# Tuning a minibinder against a bacterial DUF4123 protein

The target is a bacterial protein containing DUF4123, a domain of unknown function.

Target sequence: MTIADTHDPVTDSIKQKALEVLCRQGKPLFALLDTARDNEILPLLSGSGCTFECLYGGAFAATMSDYAPYLVAVPADSPFLRALLDQGWGESWGIFLATDAELKTLRRHLRRFLSVKLPDGRQVLFRFYDPRVLRAFLPTCTGEELERFFGPIETYCLESGTGEELLSYGITSTTSQEGAIEPPQLLQRSWKLG

The starting binder has 85 residues: MRELRRLPLEIIESVPERSPDRTRYRVTFLVEGNTYVADVIVSASGNVVVDQISSDDEEAIGQLLVVATYDLETGELTVEVYRRR

Predicted complex (target, then binder):
């Protein structure tokens, strides 16, 4: 075991590289944080000074907001982004998004995917903002599903299962053939951090 | 969204922790040989959230949709699991 302060030197390198990749996405950065995951997330968010919105609405938000996903506009290379990576990287705290969409437009888009329909017709919550769920979900999507799910979003970014890679997802923009439009395909890039 | 298929599960344990406005159920269950633990929050009005999920195989979690429902009249919590086909 190496001699270290409060941070493992290898872990610090991983988080620093993750910061660098997130800051180079080329579009405004947002986080979608699963406050149900850790009771320190909401206090950290509340003290951040960042603009944010709860993704739940109505009466459900009134009773369950302390377990809700929160959409946050995260300034690049900000103290809040550094704190998120320091405390939450590898802990499934949430996902990152890169888009030119404004926060309210992005919230409206993301809310479309909060529920899924069971075979018996019930609408139930879909936890796509959990990185464990999202990295399993995206590879199974059809081109139509990808087009709907990305919408205005250029890139989804999240930790790998080990936290040693940053996974970056986009979709192809294929030129239509005369009389036909080809469905988009998932583009996955993996950034080794450790 | 592709069609969801219900999976068989075996409930091993369901342990309530009651507070004035909510009950947290820690539910341990088995699906296809993997053990899962889900925390399920139930409000006094019967709203339900699956709070946390852990597993002996963390990657398997992402493949599952865990659904919890609560019957206010009987006090019964039901857990179901689905997967995309």
């Amino acid at each position: 075991m190496t001699i270290a302060d409060t941070h493992d030197p290898v872990t610090d390198s991983i988080k620093q590289k993750a910061l660098e990749v997130l800051c180079r996405q080329g579009k405004p950065l947002f986080a979608l944080l699963d406050t149900a995951r850790d009771n320190e997330i909401l206090p950290l968010l509340s003290g951040s000074g960042c603009t944010f919105e709860c993704l739940y609405g109505g009466a459900f938000a009134a009773t369950m907001s302390d377990y809700a996903p929160y959409l946050v506009a995260v300034p690049a290379d900000s103290p809040f982004l550094r704190a998120l990576l320091d405390q939450g990287w590898g802990e499934s705290w949430g996902i990152f998004l890169a888009t030119d969409a404004e926060l309210k437009t992005l919230r409206r888009h993301l809310r479309r995917f909060l529920s899924v329909k069971l075979p018996d017709g019930r609408q139930v919550l879909f936890r796509f903002y959990d990185p464990r769920v999202l990295r399993a979900f995206l590879p199974t999507c059809t081109g139509e599903e990808l087009e709907r799910f990305f919408g205005p979003i250029e890139t989804y970014c999240l930790e790998s299962g080990t936290g040693e890679e940053l996974l970056s997802y986009g979709i192809t923009s294929t030129t239509s053939q005369e009389g036909a439009i080809e469905p988009p395909q998932l583009l996955q890039r993996s950034w080794k951090l450790g | 969204m592709r069609e969801l298929r219900r999976l068989p599960l075996e409930i091993i344990e369901s342990v309530p922790e009651r507070s004035p406005d909510r009950t947290r159920y820690r539910v341990t269950f088995l699906v296809e040989g993997n053990t899962y633990v889900a925390d399920v929050i139930v409000s006094a009005s019967g709203n339900v959230v699956v709070d946390q999920i852990s597993s002996d195989d963390e990657e398997a979690i992402g493949q599952l949709l865990v659904v919890a429902t609560y019957d206010l009249e009987t006090g019964e919590l039901t857990v179901e699991v689905y997967r995309r086909r």

The target's site includes a hydrophobic patch at Phe60, Met64 and Tyr67, another at Val116, Leu118 and Val124, and several arginines, among them Arg37, Arg122, Arg127 and Arg132. All structures and binding outcomes here are computational estimates, and none has been measured. Each mutant is built on the best binder so far, the incumbent, and compared with it.

## 1. L4V + E80W

The L4V + E80W mutant's predicted affinity is far lower than the incumbent's. In the binder's first strand, Val4 gains packing on target Pro119. In its last strand, Trp80 lies against target Arg122, where Glu80 forms a salt bridge. Packing may be a poor substitute for that charge pair, though the two mutations cannot be separated.

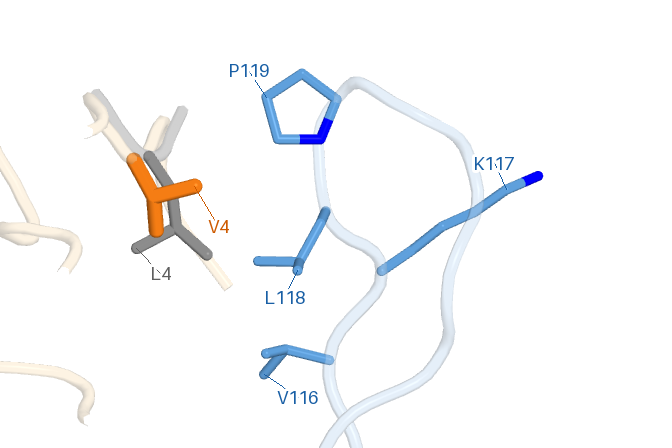
L4V beside target Val116, Lys117, Leu118 and Pro119, with the old side chain gray, the new one orange and target residues blue. Dashes in these pictures mark polar contacts in a single prediction; only those that persist from model to model count as bonds in the text.

## 2. N47A + Y82L

N47A + Y82L appears to impair modelled binding. Binder Asn47 packs on target Phe60 and hydrogen-bonds to Thr63, whereas alanine scarcely reaches the surface. Binder Leu82 still meets target Leu118 but gives up the tyrosine's Pro119 packing and Arg122 hydrogen bond. Both strand positions lose reach and polarity, so either could be responsible.

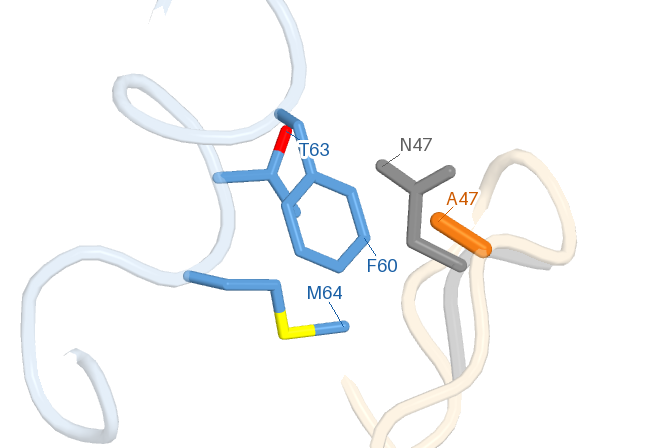
N47A with target Phe60, Thr63 and Met64.

## 3. D51N + I53V

Here D51N + I53V keeps predicted binding about steady. Binder Asn51 preserves the aspartate's packing on target Ala36 and Tyr67 and adds a backbone hydrogen bond to Arg127. Binder loop residue 53 bonds to target Arg132 through its backbone, which valine does equally well. Neither mutation is kept, and the starting design remains the incumbent.

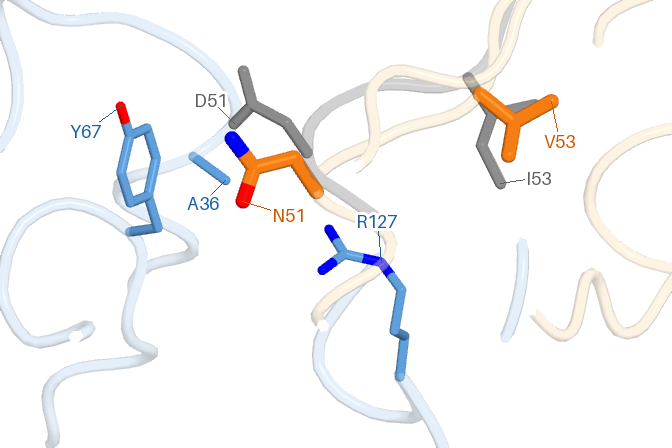
D51N + I53V with target Ala36, Tyr67 and Arg127.

## 4. S43N + E59K

With S43N + E59K, the modelled interaction is undermined. Binder Asn43 reaches further from its strand than serine, packing on target Met64 and hydrogen-bonding to the Thr63 backbone, while binder Arg22 loses its bond to that backbone. Helix residue 59 makes little contact in either form, but lysine brings positive charge toward an arginine-rich surface, a possible cost.

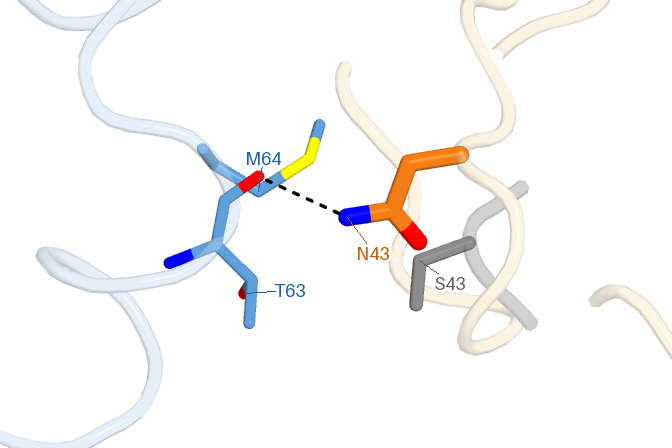
S43N with target Thr63 and Met64.

## 5. G62W + V67L

G62W + V67L is predicted to reduce affinity. Trp62, in the binder's helix, packs on target Arg132 and Val133, but binder Glu58 and Ile53 lose their salt bridge and backbone bond to Arg132. The large ring may crowd that arginine. Binder Leu67 keeps target Val124 but loses the valine's contact with Leu118.

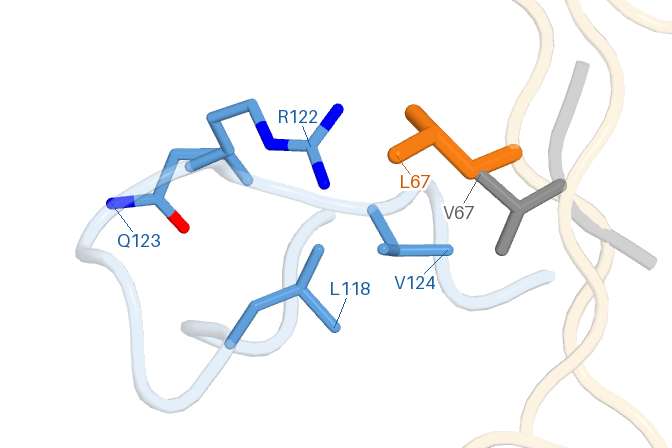
V67L with target Leu118, Arg122, Gln123 and Val124.

## 6. Q52N + I61V

The Q52N + I61V mutant's computed affinity is higher. Binder loop residue 52 trades its packing and hydrogen bond at target Arg37 for packing on Ala36, and helix residue Val61 still rests on target Arg132. Elsewhere, binder Leu4 settles onto target Leu118 and Pro119, although hydrogen bonds to Thr63 and Arg127 disappear. The shorter side chains may let the binder seat better. This mutant becomes the incumbent.

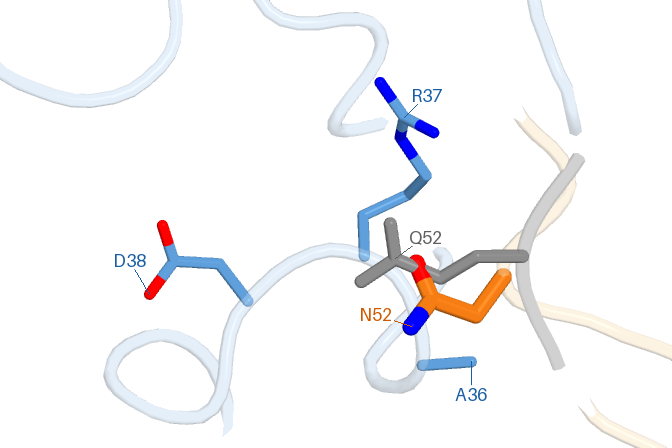
Q52N with target Ala36, Arg37 and Asp38.

## 7. N47T + G62D

N47T + G62D appears to impair predicted binding severely, leaving no reliable model of the complex. In the incumbent, binder Asn47 lies on target Phe60, and Gly62 grazes Arg132, Val133 and Ala136. Aspartate might seem suited to the nearby arginine, but it could bury a charge in a tight space. Without a trustworthy structure, this is conjecture.

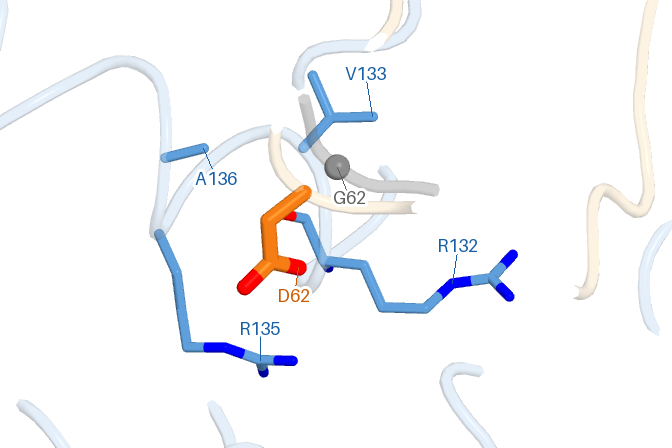
G62D with target Arg132, Val133, Arg135 and Ala136.

## 8. V49I + E58V

Here V49I + E58V lowers predicted binding. Binder Ile49 extends the valine's packing on target Phe60 and Met64 to Tyr56. Binder Val58, however, can only lie against target Arg132, where glutamate forms a salt bridge. Losing that charge pair plausibly outweighs the extra hydrophobic contact.

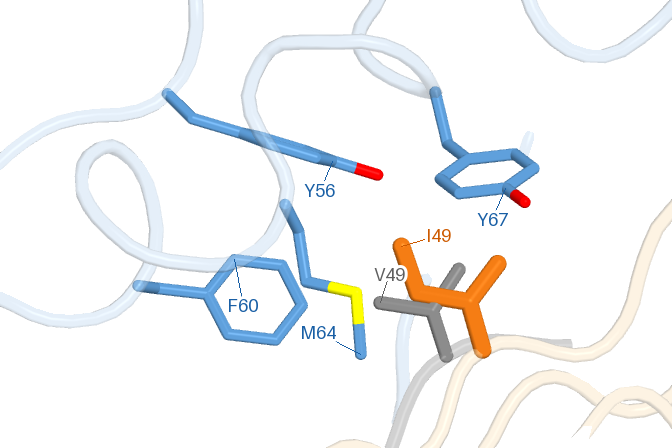
V49I with target Tyr56, Phe60, Met64 and Tyr67.

## 9. I53L + G62A

With I53L + G62A, the computed interaction is badly undermined. Binder Leu53 keeps the backbone bond to target Arg132 but loses the one to Arg37, along with packing on Arg127. Binder Ala62 touches the target as lightly as glycine does. Further off, binder Leu4 leaves target Leu118 and Pro119, suggesting that these small changes shift the whole fit.

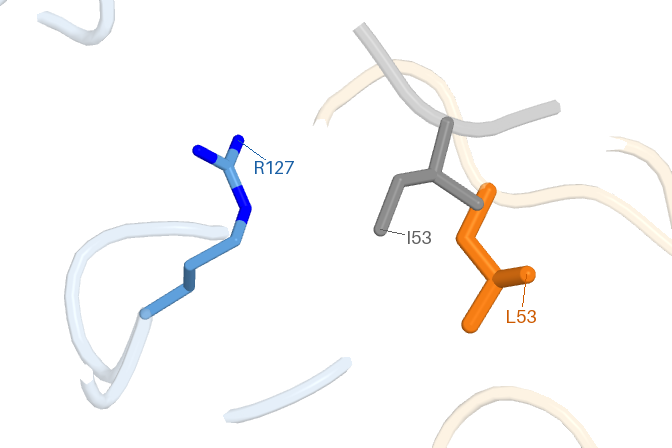
I53L with target Arg127.

## 10. L65K + E80R

L65K + E80R is predicted to reduce affinity drastically, and the complex can no longer be modelled with confidence. In the incumbent, binder Leu65 covers target Val116 and Val124, and Glu80 pairs with target Arg122. Lysine would place a charge on a hydrophobic patch, and arginine would face a like charge, so both are plausible causes.

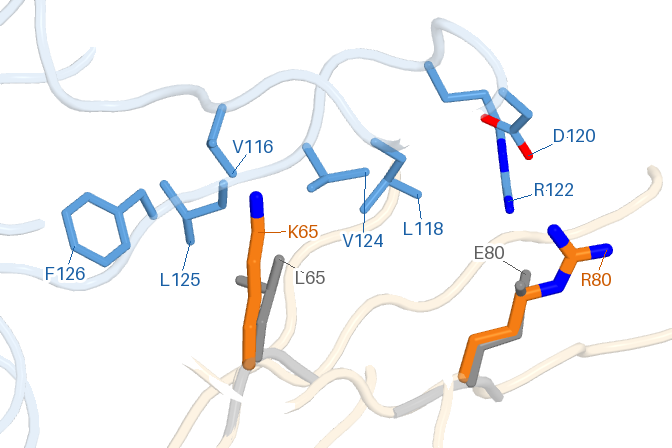
L65K + E80R laid onto the incumbent's pose, with target Val116, Leu118, Arg122 and Val124.

## 11. S43N + D51A

The S43N + D51A mutant's predicted affinity is higher. Binder Asn43 hydrogen-bonds to target Thr63 and packs on Met64. In the incumbent, binder Asp51 pairs with target Arg127 and bonds to Tyr129, but sits close to the like charge of Asp34. Alanine gives up those bonds and removes the repulsion, and binder Val50 regains its backbone bond to Arg127.

S43N also appears in the weaker mutant 4, so its partner mutation or the background seems to matter. This mutant becomes the incumbent.

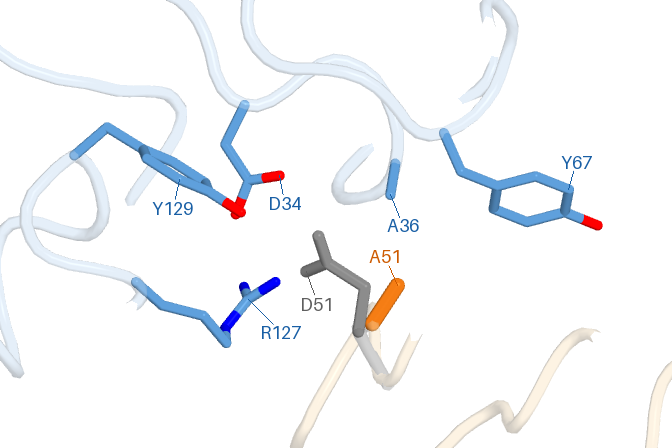
D51A with target Asp34, Ala36, Tyr67, Arg127 and Tyr129.

## 12. N43Q + L65Y

N43Q + L65Y appears to impair modelled binding. Binder Gln43 keeps the asparagine's contacts and engages target Thr63 more extensively. Binder Tyr65 retains target Val116 but trades Val124 for Phe126, and binder Leu4 slips off Pro119. The ring may fit this patch less well than leucine, or glutamine's added flexibility may carry a cost.

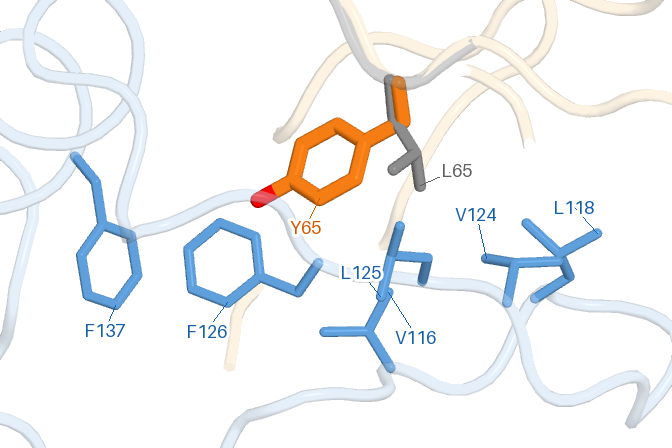
L65Y with target Val116, Leu118, Val124 and Phe126.

## 13. N52A + V61P

Here N52A + V61P sharply lowers predicted binding. Binder Ala52 loses most of the packing on target Ala36. Binder Pro61 still touches target Arg132, but proline lacks a backbone NH and can distort a helix. That could explain why nearby binder Glu58 loses its salt bridge to Arg132. Binder Ile53 also loses its backbone bond to target Arg37.

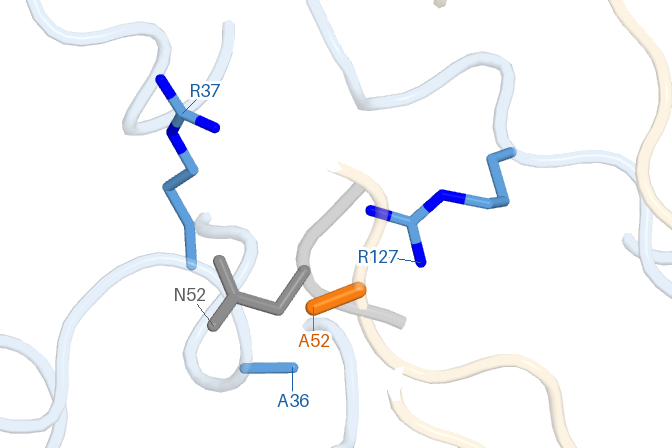
N52A with target Ala36, Arg37 and Arg127.

## 14. N43Q + I53Y

With N43Q + I53Y, the modelled interaction is strongly undermined. Binder Gln43 again adds contact with target Thr63. Like Leu53 earlier, binder Tyr53 loses the backbone bond to target Arg37, and binder Leu4 leaves Leu118 and Pro119. Since valine is tolerated in mutant 3, this loop may prefer a β-branched residue, though N43Q could share the blame.

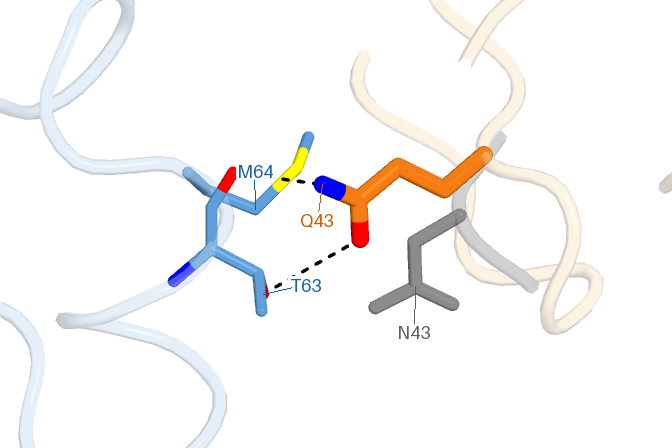
N43Q with target Thr63 and Met64.

## 15. I41F + N52Y

I41F + N52Y is predicted to reduce affinity. Binder Phe41 packs from its strand on target Met64 and Tyr67, just as isoleucine does. Binder Tyr52 leaves target Ala36 for Arg37, the residue that the original glutamine contacts. The added bulk may fit poorly, but the contacts offer no clear explanation.

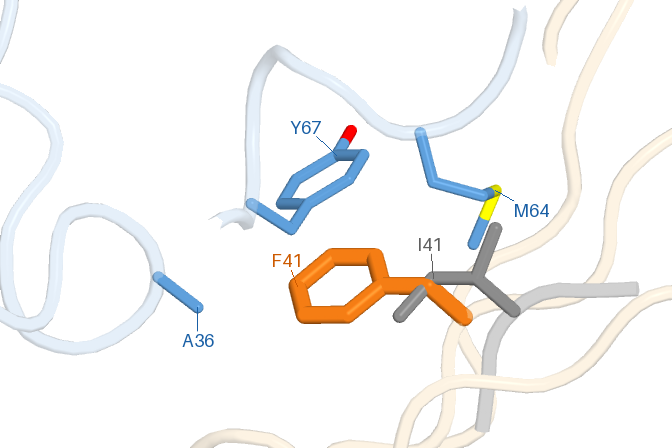
I41F with target Ala36, Met64 and Tyr67.

## 16. R84Y + R85K

The R84Y + R85K mutant's computed affinity is about the same. At the binder's C-terminus, Tyr84 gives up packing on target Phe137 and a hydrogen bond to Thr140, and Lys85 drifts off Thr140. Binder Arg2 picks up Thr140 and a salt bridge to target Glu145, perhaps compensating. The incumbent stays.

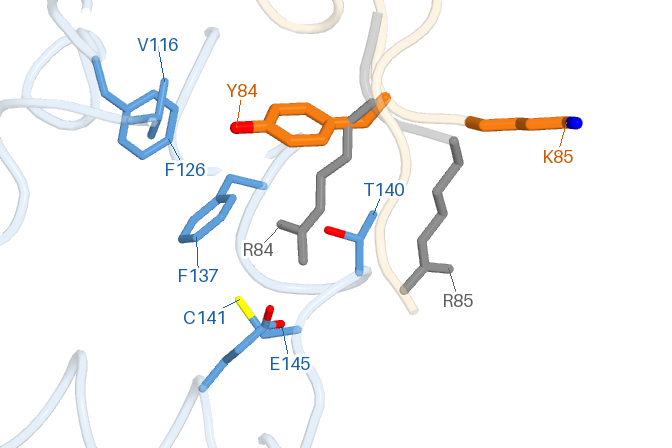
R84Y + R85K with target Val116, Phe126, Phe137, Thr140 and Glu145.

## 17. G62M + Y82S

G62M + Y82S appears to impair predicted binding greatly. Binder Met62 gains packing on target Ala136, but Ser82 is too short to hold the tyrosine's contacts with target Leu118, Pro119 and Arg122. Binder Leu4 also comes away from Leu118 and Pro119. Uncovering this patch is a likely cost, and crowding at position 62 may add to it.

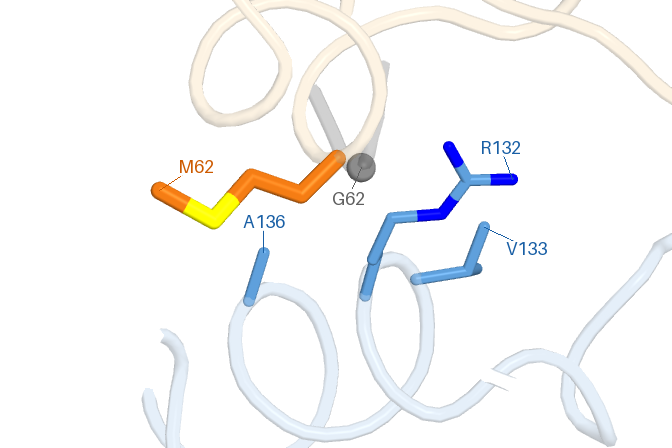
G62M with target Arg132, Val133 and Ala136.

## The resulting design

The best design is mutant 11, which carries S43N + D51A + Q52N + I61V. Its interface is modelled with confidence, and its predicted binding is far better than the starting design's.

Final sequence: MRELRRLPLEIIESVPERSPDRTRYRVTFLVEGNTYVADVIVNASGNVVVANISSDDEEAVGQLLVVATYDLETGELTVEVYRRR

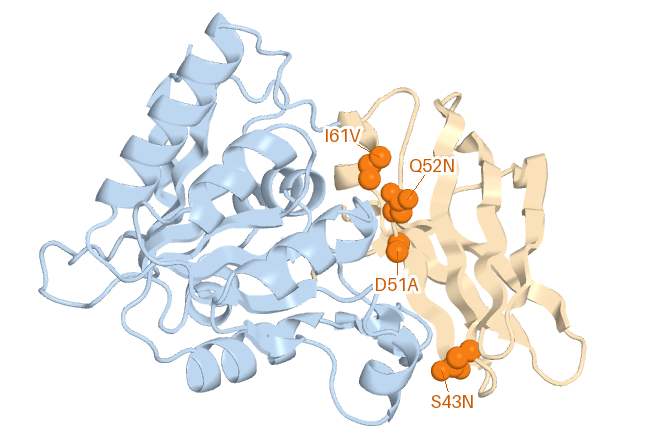
The final complex, with the target pale blue, the binder pale orange and the mutated side chains as orange spheres.

## What this target wants

Because the mutations come in pairs, preferences at single positions are inferences. The predictions favor hydrophobic cover on both target patches. Binder Leu4, Leu65, Val67 and Tyr82 cover the surface from Val116 to Val124, with the tyrosine also hydrogen-bonding to Arg122. Binder Ile41 and Val49 cover Phe60, Met64 and Tyr67, flanked by Asn47 and by Asn43, which bonds to Thr63.

They also favor acids at binder positions 58 and 80, facing target Arg132 and Arg122, but a small neutral residue at 51, near target Asp34. Compact side chains suit the neighboring binder loop and helix: asparagine at 52, valine at 61, and a β-branched residue at 53, whose backbone bonds to target Arg37 and Arg132. The binder's last two residues seem more forgiving.

The models argue against a charge at binder position 65, proline at 61, shortening Tyr82 and removing either salt-bridging glutamate. Gly62 is best left alone, since every mutant that replaces it is predicted to bind less well. Added bulk and new contacts often come with losses elsewhere, so each substitution is best judged across the whole interface.